A binder for this site on a PUB domain-containing protein from Pentapetalae faces a mixed surface: oily side chains that are best shielded from water lie beside charged and polar groups that are costly to bury without partners. All structures and outcomes here are computed, and none has been measured.

Target sequence: MERERGFTDDDAKVKRAFQTLLTYVGNVVRNPAEEKFRKIRLSNQSFHERVGALQGGIEFLELCGFEKIEGGEFLLIPRDKVDMAVLNSAGAELDSAIKNPFFGVL

Starting minibinder: MKIKKKLRYFARFLKFAPKVEKIVKKYKNKNKYELIRFLVDFGIKQGLSDEEIKFLLEQVEKILKKQ

Predicted starting complex, target first:
């Protein structure tokens, strides 16, 4: 099988970003009381490479309720600000985007 | 509530973000009108609505202001 160069790399990065975002959102949905799932270190290399370096990735998490704290070292959803309706909506949009064969085409 | 719509628009933008950033970098010292025309045509080809294309252009303006 032959693969398209360049475009395949960008598509893979985007898909990995969506999978990573879905993991973060899903972890909070499944365990909203657990701070470790509601807190993300922005300087983590894996997070940066998969989400932080992508324009809009951190902003998407902020729409989910994550807030920058400790001078921008972490994102955190405070326990009392967990909004399950927003998180479920975000998860649905991410899941649909990952599985939709017409994603980005229509 | 409008947050679901914003989440959808952002998810669609994130799909194109690597391509959009490359395009913006290529045009940073060139004709901004041609950049906007290219992005509108790109959005139409991707099936984006007028609102989604407006959202795409707003994100590009943010990228340009960071420079």
């Amino acid at each position: 099988m032959e693969r398209e160069r360049g475009f395949t790399d960008d598509d893979a990065k985007v898909k990995r970003a969506f999978q990573t975002l879905l993991t973060y959102v899903g972890n909070v949905v499944r365990n909203p009381a657990e701070e470790k799932f509601r807190k993300i270190r922005l300087s983590n290399q894996s997070f940066h490479e998969r989400v932080g370096a992508l324009q809009g990735g951190i902003e998407f998490l902020e729409l989910c309720g994550f807030e920058k704290i400790e001078g921008g070292e972490f994102l955190l959803i405070p326990r009392d600000k967990v909004d399950m309706a927003v998180l479920n909506s975000a998860g649905a949009e991410l899941d649909s985007a990952i599985k939709n064969p017409f994603f980005g085409v229509l | 509530m409008k947050i679901k719509k914003k989440l959808r628009y952002f998810a669609r933008f994130l799909k194109f973000a690597p391509k959009v950033e490359k395009i913006v970098k290529k045009y940073k010292n060139k004709n901004k009108y041609e950049l906007i025309r290219f992005l509108v045509d790109f959005g139409i080809k991707q099936g984006l609505s007028d609102e989604e294309i407006k959202f795409l252009l707003e994100q590009v303006e943010k990228i340009l202001k960071k420079q």

Changes always refer to the binder and lie in its first helix unless noted.

## Mutant 1

Leu7Trp, Lys15Met and Lys22Asn replace residues touching, respectively, the target's Phe60/Leu63 patch, Phe103 and Asp10. Predicted binding falls far below that of the starting design. No reliable pose emerges; tryptophan may be too bulky, and asparagine cannot keep the salt bridge to Asp10.

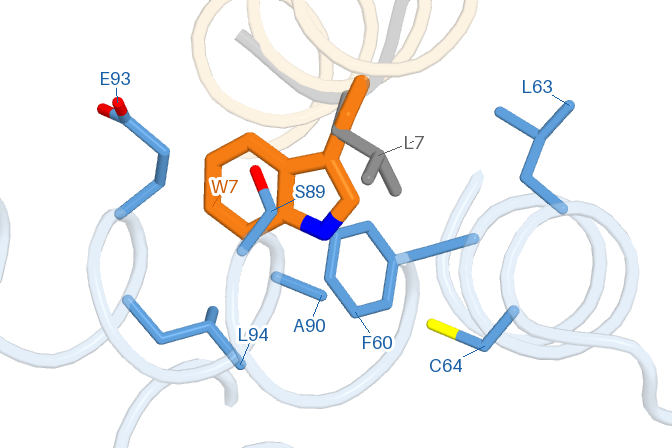
Leu7Trp near the target's Phe60, Leu63 and Ala90, with the old side chain gray, the new one orange and target residues blue. Each close-up shows one of several predicted models, with close polar atoms joined by dashes; the description keeps to bonds found in a majority of the models.

## Mutant 2

Arg8Ile replaces a salt bridge partner of the target's Glu93, and Phe13Leu a ring lying against its Gln55. The predicted outcome is a loss. The model cannot place the binder confidently, perhaps because isoleucine offers Glu93 no countercharge.

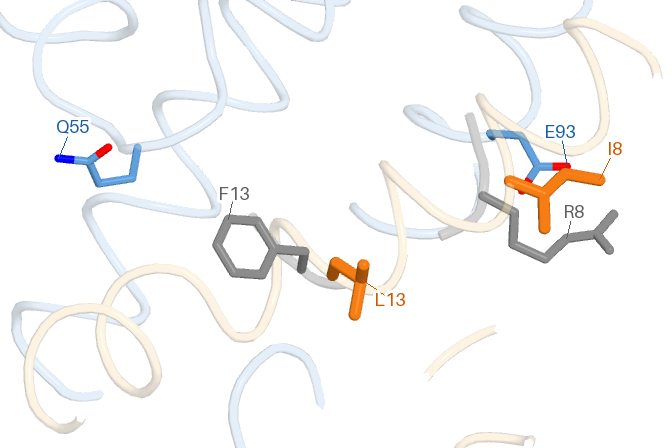
Arg8Ile and Phe13Leu with the target's Glu93 and Gln55.

## Mutant 3

Pro18Asn alters a contact with the target's Asp10, Val14 and Leu54, while Lys45Arg, in the second helix, replaces a residue with no lasting contact. In summary, the pair is predicted to be neutral. Asn18 only grazes the target, but small packing gains elsewhere may compensate. Neither change is kept.

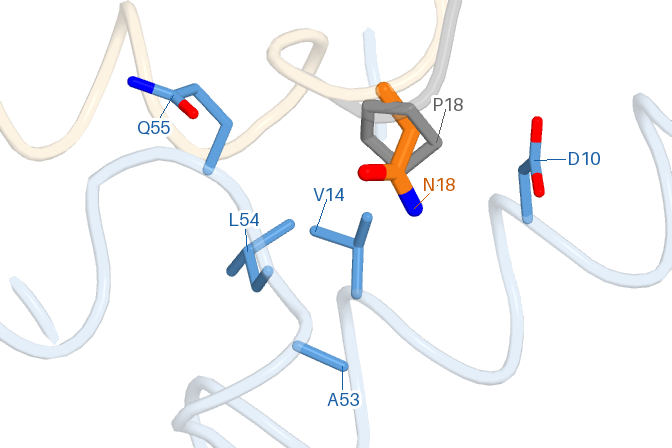
Pro18Asn near the target's Asp10, Val14 and Leu54.

## Mutant 4

Phe10Met replaces a ring resting on the target's Glu59 and Leu63, and Lys19Arg a side chain against its Phe7. In short, the prediction is much better, and both changes carry forward. Met10 adds the target's Gly56 and Phe60, while Arg19 stays on Phe7. Flexible methionine probably follows this surface more closely than a rigid ring, though its effect is not isolated.

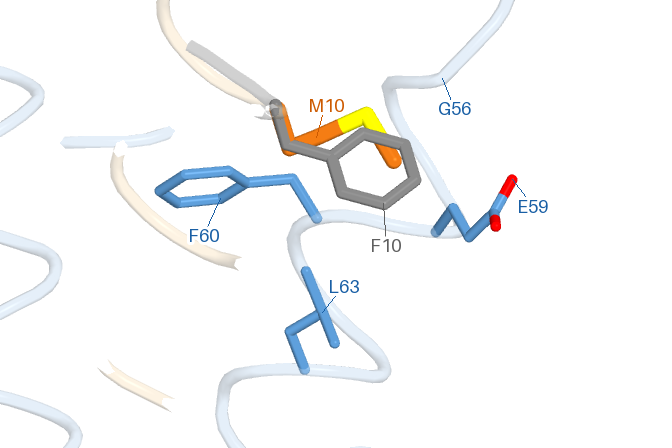
Phe10Met with the target's Gly56, Glu59, Phe60 and Leu63.

## Mutant 5

Lys6His and Leu7Asp alter neighbors that both touch the target's Leu63, with Leu7 also covering Phe60 and Ala90. According to the prediction, the binder becomes far worse at holding the target. The pose is uncertain, plausibly because burying aspartate among hydrocarbons strips away its water without supplying a partner.

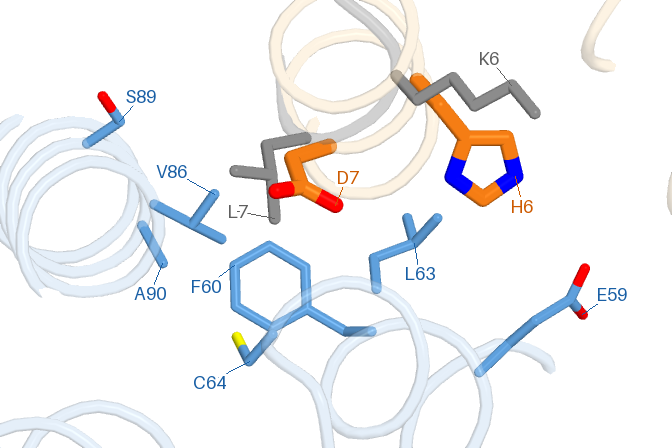
Leu7Asp and Lys6His, laid onto the earlier pose, near the target's Phe60 and Leu63.

## Mutant 6

Ile3Thr alters a contact with the target's Leu63 and Val86, Ala11Arg a glancing one with Phe18, Phe60 and Glu93, and Ala17Leu one with Leu54. Per the model, binding moves upward, making this the best design so far. Arg11 lies along the target's Phe18 and Ala97 and forms a salt bridge with Glu93, so its hydrocarbon stem and charged tip both seem useful. Leu17 adds Gln55 and Thr3 keeps only Val86, while the binder's Leu14 and Pro18 lose some packing.

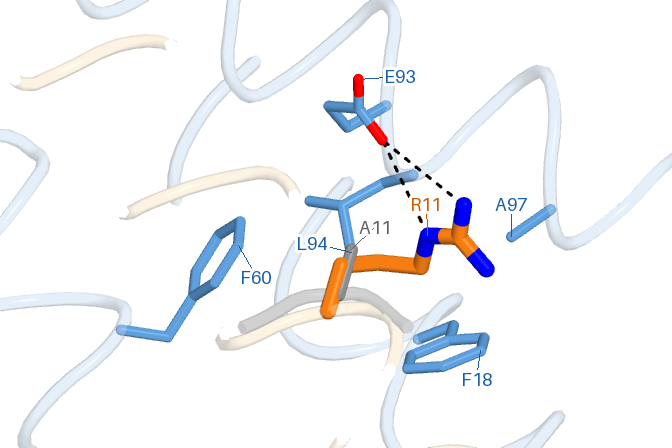
Ala11Arg with the target's Phe18, Glu93 and Ala97.

## Mutant 7

Arg11Val replaces that arginine, Lys15Tyr a residue hydrogen-bonded to the backbone of the target's Phe103, and third-helix Gln59Met one bonded to its Gln55 and Glu59. The computed result is a loss. Val11 and Tyr15 both reach the target's Phe18, but Met59 only brushes Gly56. The new packing apparently cannot repay the lost salt bridge and hydrogen bonds.

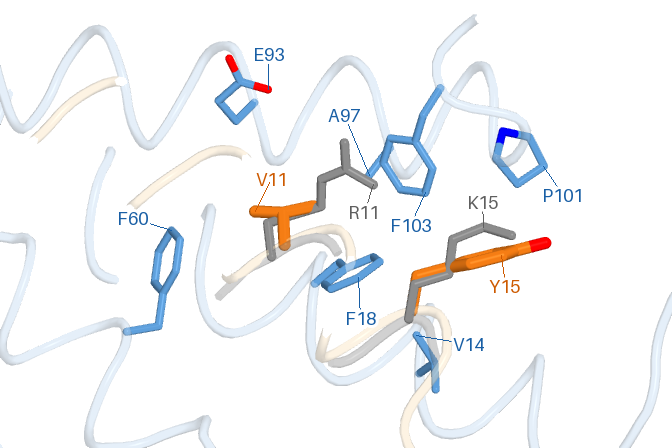
Arg11Val and Lys15Tyr near the target's Phe18, Glu93 and Phe103.

## Mutant 8

Leu14Ala shortens a side chain on the target's Phe18 and Gly56; Ile63Leu and Lys66Asp alter third-helix contacts with its Gln55. Overall, the model predicts a large setback. It finds no dependable pose, and a gap left by alanine mid-interface is one possible cause.

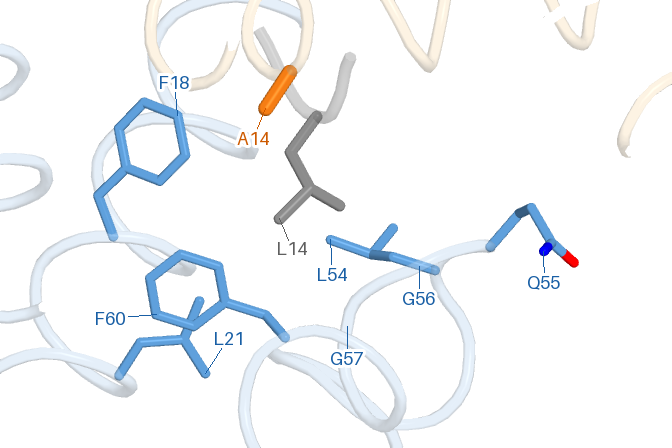
Leu14Ala, laid onto the earlier pose, near the target's Phe18 and Gly56.

## Mutant 9

Leu7Ile reshapes the residue on the target's Phe60, Leu63 and Ala90, Arg8Lys swaps a partner of Glu93, and Lys15Ala trims the residue at Phe103. In a word, the prediction is better, and all three changes are kept. Ile7 and Lys8 preserve their predecessors' contacts. Ala15 nestles against the target's Phe18, Phe103 and Val105, while the binder's Arg11 takes over the hydrogen bond to Phe103's backbone. The smaller residue may let the helix settle closer.

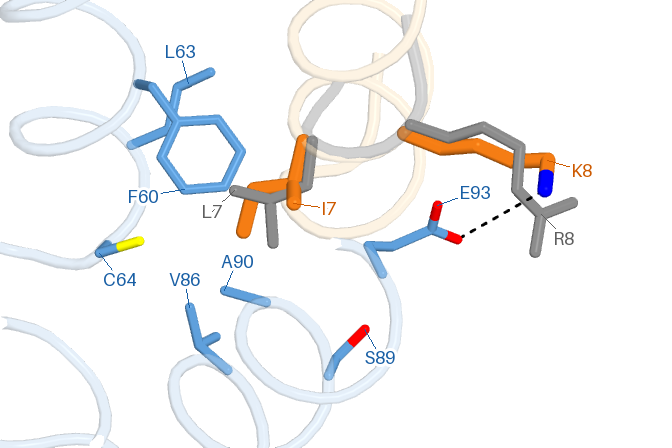
Leu7Ile and Arg8Lys near the target's Phe60, Leu63, Ala90 and Glu93.

## Mutant 10

Lys8Asn and Arg11Tyr replace both residues that form salt bridges with the target's Glu93. The model makes this binder much worse at holding the target. Both newcomers hydrogen-bond to Glu93, but the bond to Phe103's backbone disappears and contacts with the target's tail fall away. Neutral donors seem poor substitutes for positive charge here.

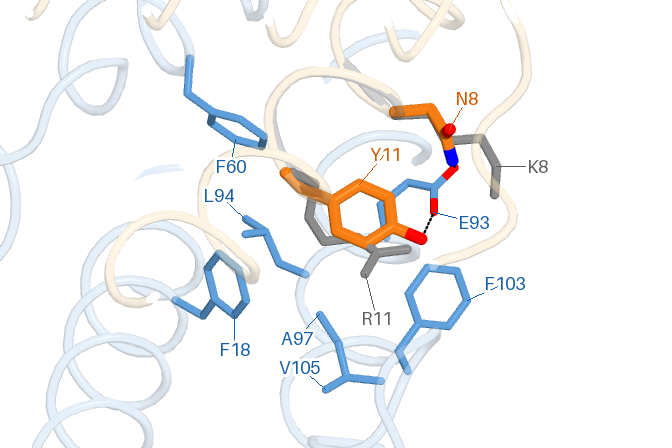
Arg11Tyr and Lys8Asn near the target's Glu93 and Phe103.

## Mutant 11

Ile7Val shortens the residue on the target's Phe60/Leu63 patch, Leu17Gln alters a contact with Leu54 and Gln55, and third-helix Lys66Ile replaces a hydrogen bond donor to Gln55. Modelled binding drops steeply from the best design so far. Val7 and Gln17 keep the same neighbors, Ile66 hardly reaches Gln55, and the binder's Lys8 loses its salt bridge. Thinner hydrophobic packing may add to these polar losses.

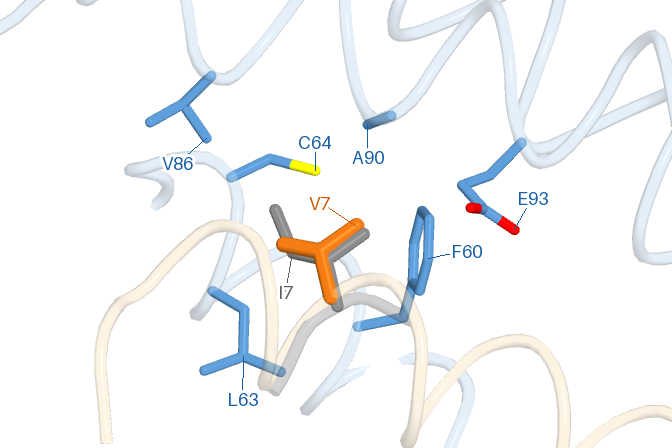
Ile7Val with the target's Phe60, Leu63 and Ala90.

## Mutant 12

Arg12Phe alters a faint contact with the target's Val105; Gln59Tyr and Lys66His replace third-helix residues hydrogen-bonded to its Gln55. The predicted effect on engagement is a heavy loss. No convincing pose remains, so it is only a guess that rings cannot reproduce those bonds.

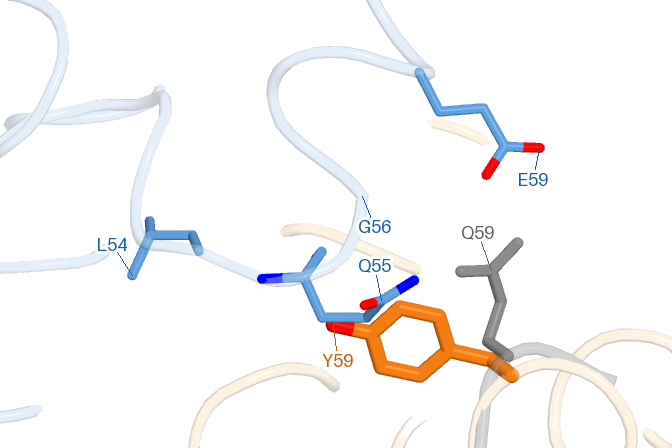
Gln59Tyr, laid onto the earlier pose, near the target's Gln55 and Glu59.

## Mutant 13

Met10Asn replaces the residue spanning the target's Gly56, Glu59, Phe60 and Leu63. It comes with Arg19Glu, at a hydrogen bond to the backbone of the target's Leu106, and Gln59Tyr again. The computed summary is a major setback. The binder's placement is unresolved; short, polar asparagine probably covers methionine's patch poorly.

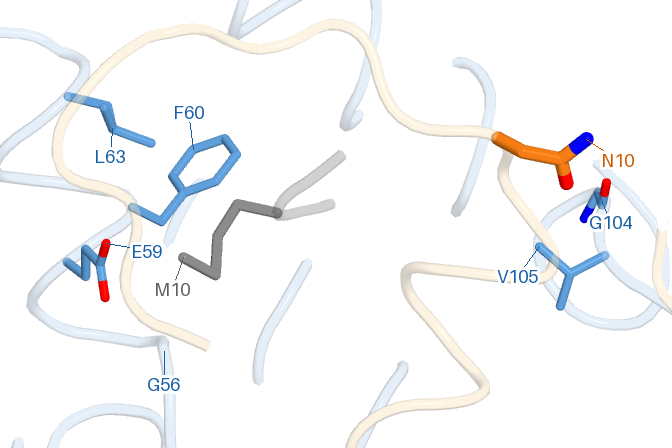
Met10Asn, laid onto the earlier pose, near the target's Phe60 and Leu63.

## Mutant 14

Lys8Arg and Arg11Met alter both partners of the target's Glu93, and Gln59Met revisits the third-helix link to Gln55 and Glu59. Put briefly, the prediction is far worse. Arg8 keeps a salt bridge, and Met11 packs against the target's Phe18, Phe60 and Leu94, but lacks arginine's polar bonds. Met59 loses its hydrogen bonds too, suggesting again that hydrophobic contact alone is insufficient.

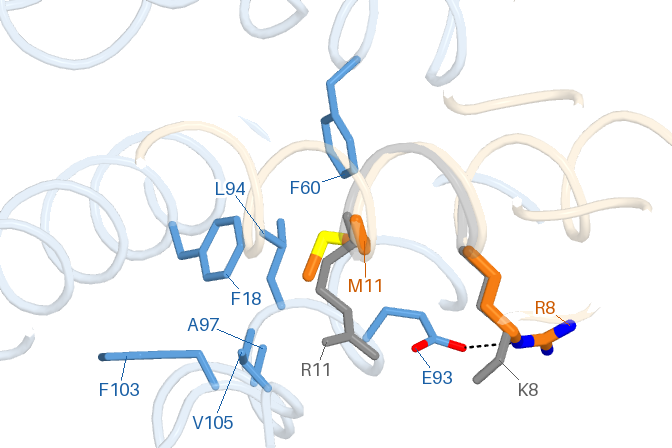
Arg11Met and Lys8Arg near the target's Phe18, Phe60 and Glu93.

## Mutant 15

Ile7Asp, Arg19Lys and third-helix Ile63Ser replace residues contacting, respectively, the target's Phe60/Leu63 patch, Leu106 and Gln55. The binder is predicted to hold the target far less well. As in mutant 5, there is no trustworthy pose, consistent with this oily patch rejecting aspartate.

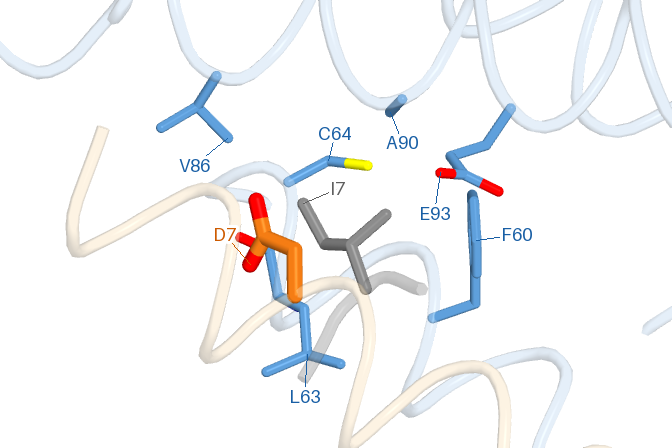
Ile7Asp, laid onto the earlier pose, near the target's Phe60, Leu63 and Ala90.

## Mutant 16

Arg11Glu and Lys22Arg alter salt bridge partners of the target's Glu93 and Asp10, while second-helix Gln46Thr replaces a residue bonded to Leu106's backbone. Per the model, binding moves sharply downward. The pose shifts, Arg22 and Thr46 make no lasting contact, and Glu11 sits near the target's Glu93, where like charges probably repel.

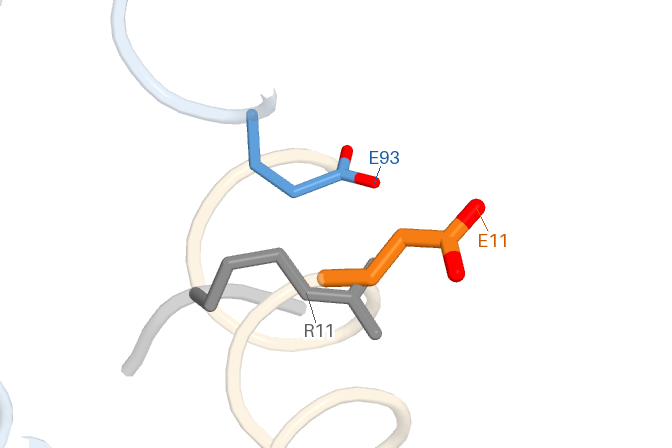
Arg11Glu by the target's Glu93, with the old binder laid onto the new pose.

## Mutant 17

Lys4Leu alters a contact with the target's Ala85 and Ser89, Phe13Met one with Gln55, and Arg19Asp a residue bonded to Leu106 but near the like-charged Arg5. The expected outcome is a large loss. Leu4 moves to the target's Val86, Met13 disengages, and Asp19 pairs with its Arg3. That new salt bridge apparently cannot offset losing the binder's Lys8 bridge and its hydrogen bonds to Leu106.

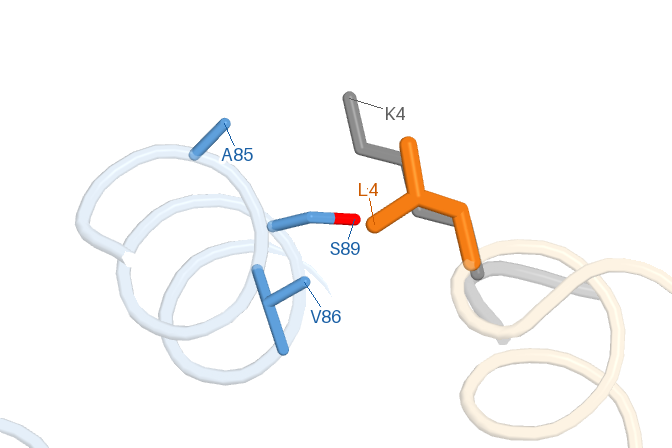
Lys4Leu near the target's Ala85, Val86 and Ser89.

## What the target wants

The best design overall is mutant 9, which also carries the changes from mutants 4 and 6. It has a confidently modelled interface and is predicted to bind far better than the start.

Final sequence: MKTKKKIKYMRRFLAFLPRVEKIVKKYKNKNKYELIRFLVDFGIKQGLSDEEIKFLLEQVEKILKKQ

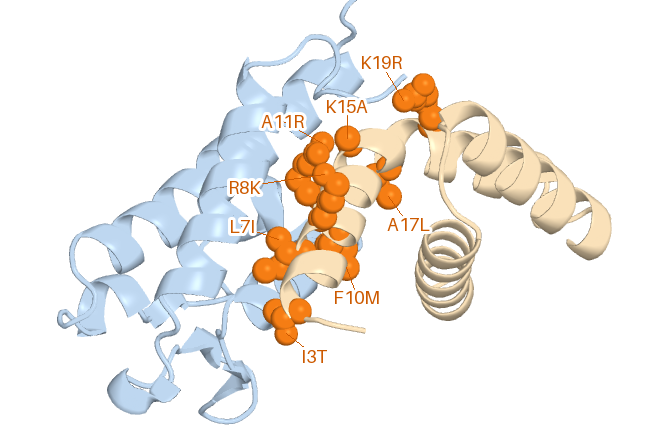
The final complex, with the target pale blue, the binder pale orange and side chains that differ from the start as orange spheres.

Because changes came in groups, each preference is an inference. The predictions favor a first helix that lays medium-sized hydrophobic residues, Ile7, Met10 and Leu14, over the target's Phe18, Phe60 and Leu63, with Leu17 on Leu54 and a small Ala15 beside Phe103. They favor positive charge at binder positions 8 and 11 facing the target's Glu93, especially Arg11, which combines packing, a salt bridge and a backbone hydrogen bond. Around the rim, they favor keeping the binder's Gln59 and Lys66 at the target's Gln55, Arg19 and Gln46 at Leu106, and Lys22 at Asp10.

They disfavor aspartate or tryptophan at binder position 7, shrinking the central hydrophobic residues, acidic side chains at 11 or 19, and trading polar bonds for packing alone.